Nanobody mutants against ribosomal protein bS20

Target, small ribosomal subunit protein bS20 from a Planctomycetota bacterium: MPNSASAKKRDRQNEKRRVRNKARKTELKTIAKKVERAINDGNRDEAEMLYRRYAKRLDQAQSCSVLHKNAANRHKSRMAGKLHASLQAS

Starting nanobody: QVQLVESGGGLVQAGDSLRLSCAASGRTDRILIMGWFRQAPGKERERVASIIVGIGNTDYADSVKGRFTISRDNAKRTLYLQMNTLKPEDTAVYYCAASISKYDDYWGQGTQVTVSS

Computed backbone of the complex, before any changes:
Amino acid sequence: MPNSASAKKRDRQNEKRRVRNKARKTELKTIAKKVERAINDGNRDEAEMLYRRYAKRLDQAQSCSVLHKNAANRHKSRMAGKLHASLQAS
Amino acid sequence: QVQLVESGGGLVQAGDSLRLSCAASGRTDRILIMGWFRQAPGKERERVASIIVGIGNTDYADSVKGRFTISRDNAKRTLYLQMNTLKPEDTAVYYCAASISKYDDYWGQGTQVTVSS
């Protein structure tokens, strides 16, 4: 009879991975909100710092297969658009 | 404080190319975003293209997509606008702009681009 220790090990590893991946997604949402707030407040130095952090975390999530390449690119593009709109002709 | 100086404007024929340059000097280490704007006579100034410094993400007005390319040489602290397939409707004064903080936007003096048919 194959022992259940291998199945239990796989289950523990799957749960650890799920929790880690959820934490990564939550961090991405938190940084995104901070970037948007800094843009809305007109704090452009903070917005750049946070955008760089956001882009780095998106790349890391892509590298760890938490996000597909297309999703990571879409998130970067949407946030970049908000930054571009902050530079206006007035 | 930042000083922006544009160059490269001139009179060209439709279909020609021009490359605009914008030299940035002063406290440029905090520039978040740079861009090119243009203003034709009787029209409001409009954004042509912009780039997020350091990251390199670019954005373009629909009217110039595929024809204009914004780029930046970080070592020279110079912003470029490569303008290909110029049309008479591209005739305008072109301005370089940079944003450092909420209250510190900087503008160059402008360079005239005139495209004749």

The site covered helical stretches of the target around I39 to R52 and A80 to S86, plus loop residue G42 and the tail from L87 to S90. Both chains were numbered sequentially, so nanobody positions follow no antibody scheme. All structures and changes in binding came from computation, not measurement. Each mutant was built on the current lead, initially the starting nanobody, and compared with it.

Mutant R30N with I100E showed greatly diminished predicted binding. In CDR1, R30 had formed a salt bridge with target D45, while I100 in CDR3 had grazed target R44. The mutant could not be placed reliably. Losing the charge pair may have hurt, but the two swaps could not be separated.

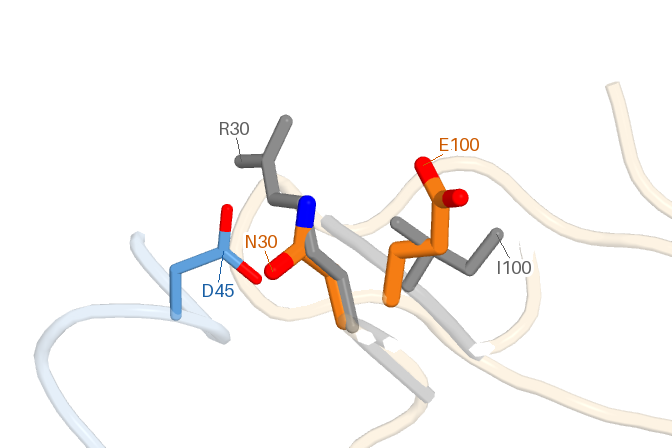
R30N and I100E overlaid on the earlier pose near target D45, with old side chains gray, new ones orange and target residues blue. In every panel, a dashed line is a polar contact in that particular model; only those that persist from model to model count as bonds in the text.

For R30I alone, predicted affinity declined from the current lead, again without a dependable pose. Neither isoleucine nor asparagine can pair with a carboxylate as arginine does, so the bridge to target D45 probably helped anchor the starting design.

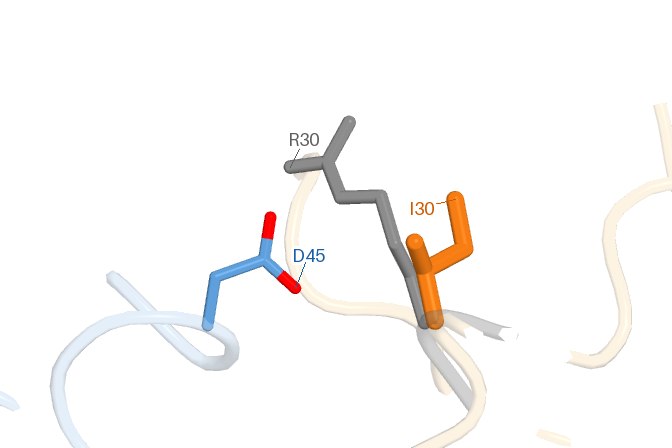
R30I overlaid on the earlier pose near target D45.

With G35D and I52T, the modelled hold on the target loosened sharply, and the pose became uncertain. G35 in CDR1 had skimmed target L87, and I52 in CDR2 had rested against target A80, L83 and H84. Both swaps put polar groups beside largely nonpolar surface, a plausible cost.

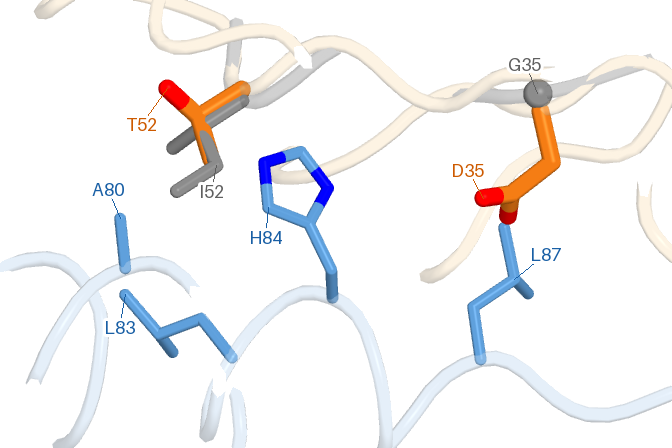
I52T and G35D overlaid on the earlier pose with target A80, L83, H84 and L87.

Mutant M34Y with S50L bound far more weakly in the prediction and had no trustworthy placement. M34 in CDR1 had only brushed target L87, but S50 in CDR2 had hydrogen-bonded to target H84. Leucine lacks the hydroxyl for that bond, though the bulkier tyrosine could also have been responsible.

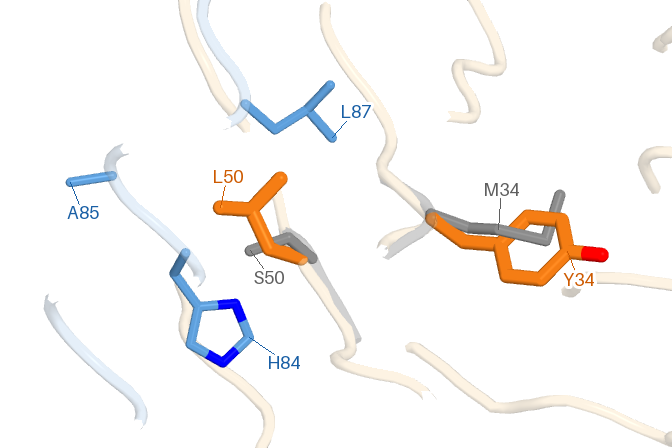
S50L and M34Y overlaid on the earlier pose with target H84, A85 and L87.

The affinity computed for V53K fell below the current lead's. V53 in CDR2 had made no consistent contact with the target, and the lysine mutant gave no reliable pose, so the contacts left this loss unexplained.

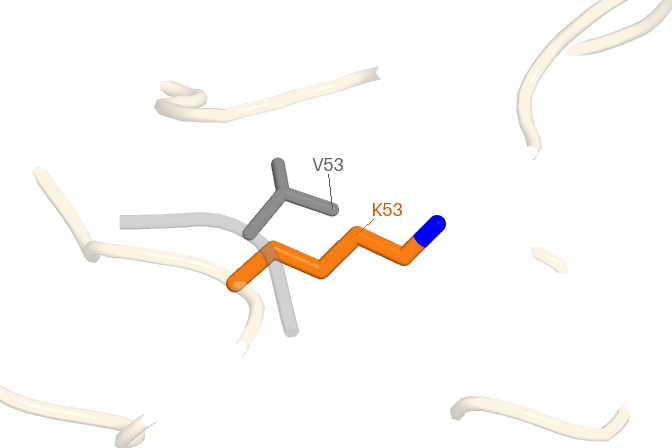
V53K, with no target residue close enough to be drawn.

With G35R and D59F, the predicted grip loosened. G35 had lain at the edge of target L87, and D59 in CDR2 had leaned on target H84. No convincing pose emerged. As with aspartate earlier, a charged side chain may have fitted poorly in place of glycine, but neither swap at 35 was tested alone.

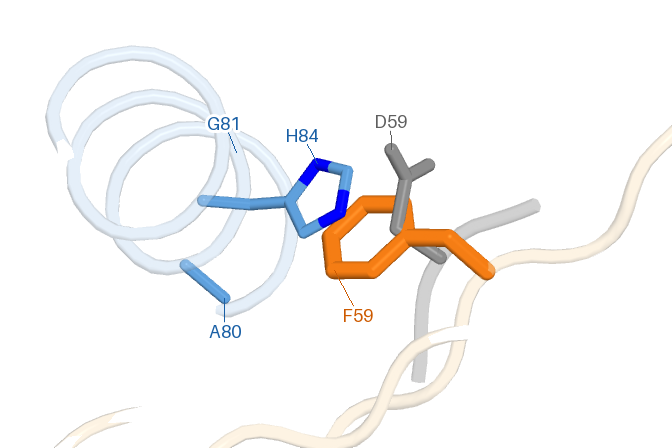
D59F with target A80, G81 and H84.

Mutant D105Q showed enhanced predicted binding and became the current lead. D105 in CDR3 had lacked a lasting target contact, whereas Q105 hydrogen-bonded to the backbone of target S86 and Q88 and lay against L87. Glutamine reaches farther than aspartate and can donate hydrogen bonds, which probably suited the exposed backbone there.

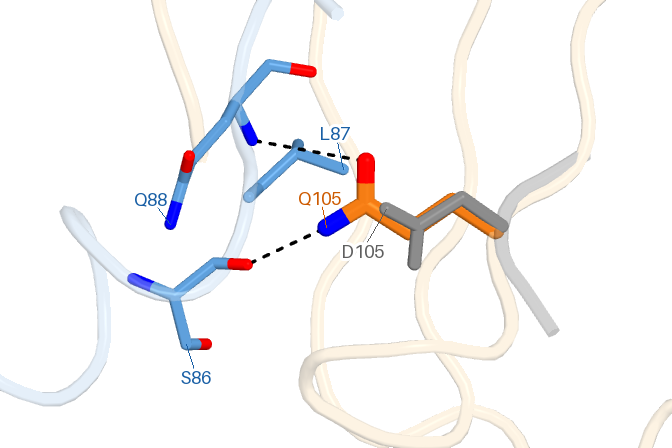
D105Q with target S86, L87 and Q88, the old binder overlaid on the new pose.

For I100T, predicted affinity stayed about level with the current lead, and the swap was not kept. Isoleucine and threonine alike only skimmed target G42, suggesting that this side chain contributed little.

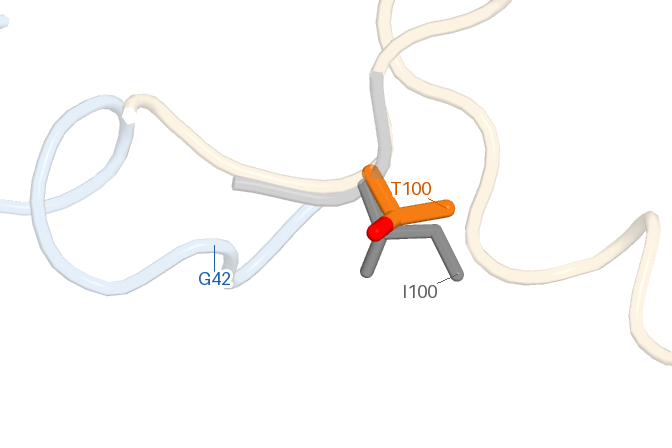
I100T beside target G42.

With I100R, the modelled hold was also essentially unchanged, and the lead stood. Arginine grazed target G42 just as isoleucine had. Elsewhere, the backbone of binder I31 lost its hydrogen bond to target R44, and binder A97 and S99 came away from target L87, at no evident net cost.

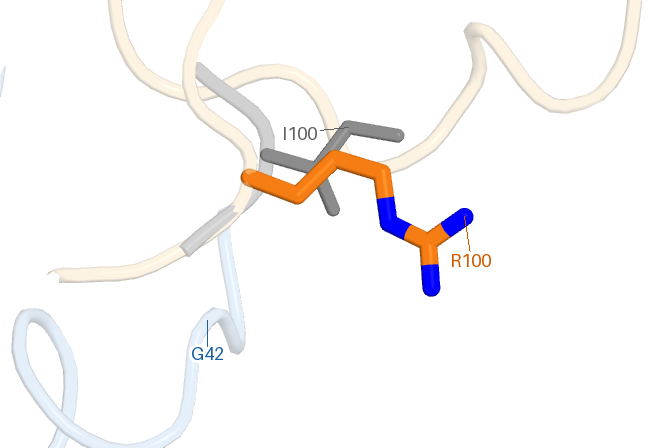
I100R beside target G42.

Mutant I55R with T58Q, both in CDR2, had diminished predicted binding. R55 kept the isoleucine's contacts with target E48 and Y51 but brought a positive charge close to target R52, and the backbone of binder G54 lost its hydrogen bond to that arginine. Position 58 stayed at the fringe of target H84. Repulsion was a likely cause, though not an isolated one.

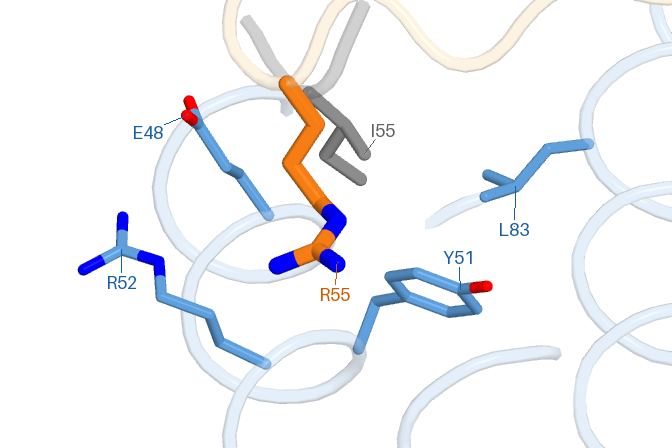
I55R with target E48, Y51, R52 and L83.

Computed affinity for Q105Y declined from the current lead. Tyrosine merely brushed target S86 and Q88, giving up glutamine's backbone hydrogen bonds and its contact with L87. The rigid ring apparently could not reproduce the fit of the flexible amide.

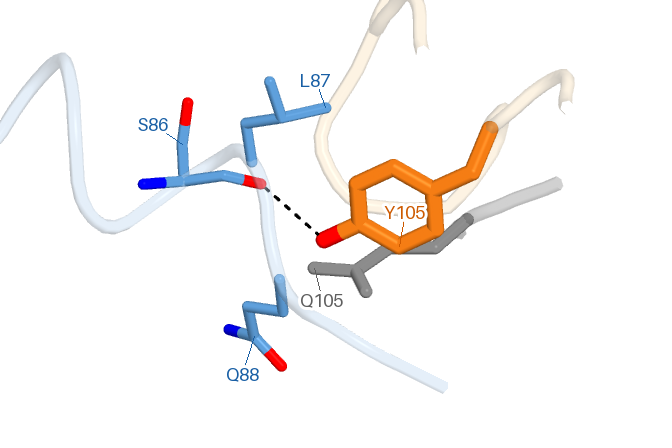
Q105Y with target S86, L87 and Q88.

With T58L and S99L, the predicted hold tightened, and both swaps entered the lead. In CDR3, S99 had sat against target L87, while L99 settled on S86. Position 58 still hardly met target H84. Binder K102 gained a backbone-to-backbone hydrogen bond with target N40, and binder I33 lost contact with H84. The larger leucine may have reseated CDR3, but the gain belonged to the pair.

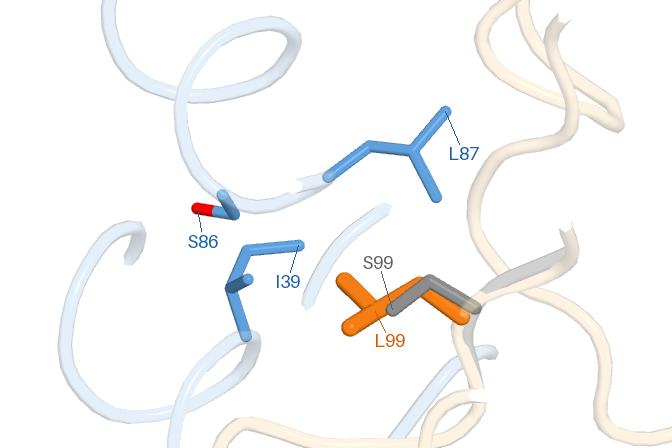
S99L with target I39, S86 and L87.

Mutant I33H with L58V bound less well in the model. In CDR1, histidine kept the isoleucine's packing against target L83 and L87 and added hydrogen bonds to S86 and the L83 backbone. V58, like L58, remained marginal to target H84. The contacts did not account for the decline, although burying a polar ring between leucines may have cost more than the bonds repaid.

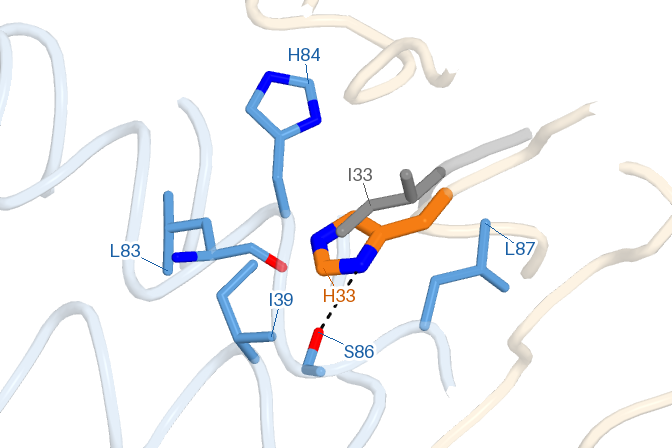
I33H with target I39, L83, H84, S86 and L87.

For I55Q with Q105F, predicted affinity dropped far below the current lead, with no credible pose. I55 had lain against target E48 and Y51, while Q105 had contacted target L87 and bonded to the Q88 backbone. Phenylalanine cannot make that bond, and glutamine offers Y51 less nonpolar surface, so either swap could have contributed.

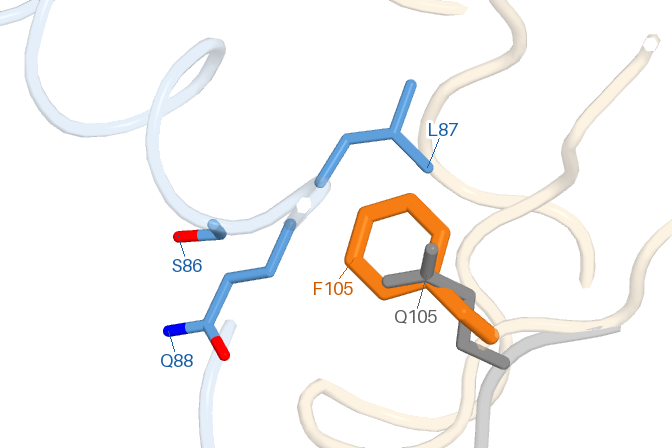
Q105F overlaid on the earlier pose with target S86, L87 and Q88.

With L58T and Q105Y, the modelled hold loosened greatly. This time tyrosine stayed against target L87 and hydrogen-bonded to the S86 backbone, but glutamine's bond to Q88 was gone. Binder L99 gained contact with L87, and position 58 still only grazed target H84. The direction agreed with Q105Y alone, though the contacts did not explain the size of the drop.

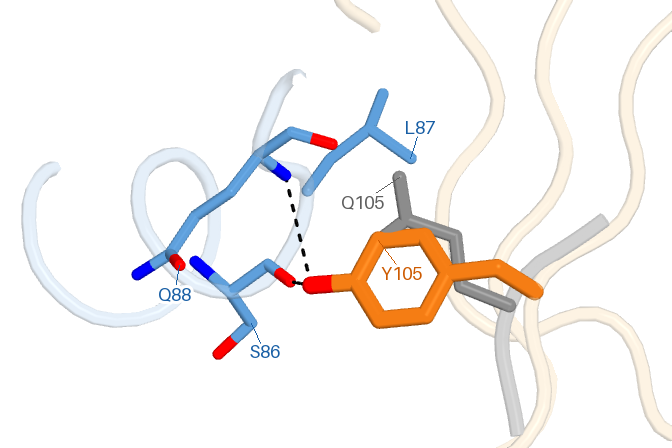
Q105Y with target S86, L87 and Q88.

Mutant L32V with V53I showed enhanced predicted binding and took over as the current lead. In CDR1, the smaller V32 retained leucine's contacts with target I39, G42 and R44. I53 rested against R44, which V53 had only brushed, while binder I33 lost contact with target L83. Fuller packing along the arginine's nonpolar stem may have helped, but neither swap was tried alone.

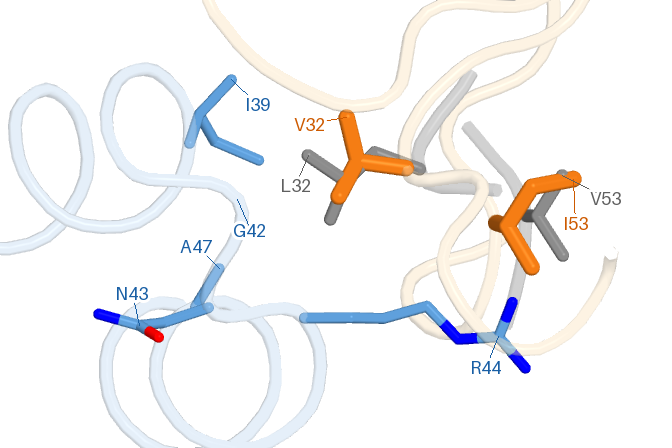
L32V and V53I with target I39, G42, N43, R44 and A47.

Predicted affinity for I53V with N57D fell short of the current lead. The restored valine still lay against target R44. D57 in CDR2 kept asparagine's hydrogen bond to target H84 and added one through its own backbone, while framework R45 of the binder lost contact with target A89. The extra bond did not bring a net gain, and the roles of the new charge and the smaller side chain remained unresolved.

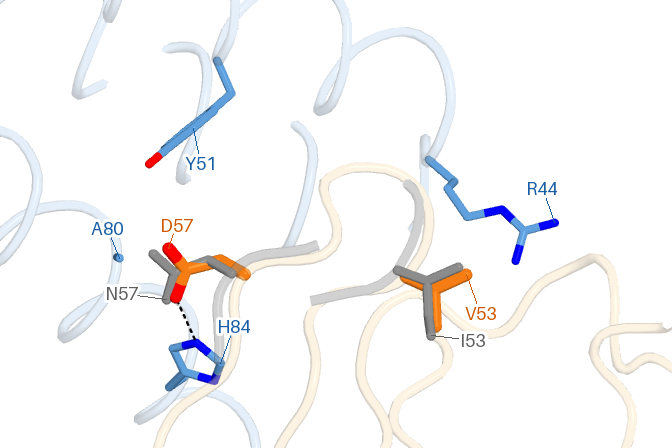
N57D and I53V with target R44, Y51, A80 and H84.

The best design overall carried L32V, V53I, T58L, S99L and D105Q. It was predicted to bind far better than the start, with moderate confidence in the modelled interface.

Final nanobody: QVQLVESGGGLVQAGDSLRLSCAASGRTDRIVIMGWFRQAPGKERERVASIIIGIGNLDYADSVKGRFTISRDNAKRTLYLQMNTLKPEDTAVYYCAALISKYDQYWGQGTQVTVSS

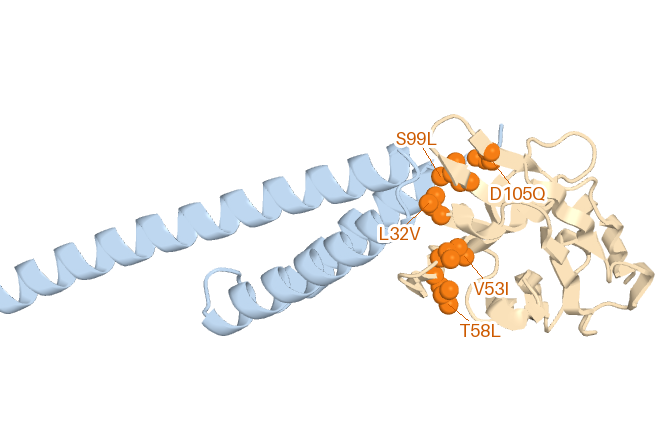
The final complex, with the target pale blue, the binder pale orange and side chains that differ from the start as orange spheres.

The predictions favored a binder that covered the target's nonpolar patches and bonded to its exposed backbone. The clearest single gain was glutamine at binder position 105, lying on target L87 and bonding to the Q88 backbone. Binder I33, F37 and A97 also covered L87, with L99 on target S86 and W107 on A89. Target H84 took hydrogen bonds from the small polar S50 and N57, with I52 alongside. Aliphatic V32 and I53 met target R44, I55 met E48 and Y51, and the K102 backbone bonded to N40. R30 was worth keeping in the starting design, although its salt bridge was absent from the final interface.

The predictions argued against aromatic rings at 105 and lysine at 53. More tentatively, since these swaps came in pairs, they disfavored positive charge near target R52, charged residues at 35, polar replacements at 33, 52 and 55, and losing the hydroxyl at 50. Position 100 tolerated threonine or arginine, and added hydrogen bonds did not by themselves ensure better predicted binding.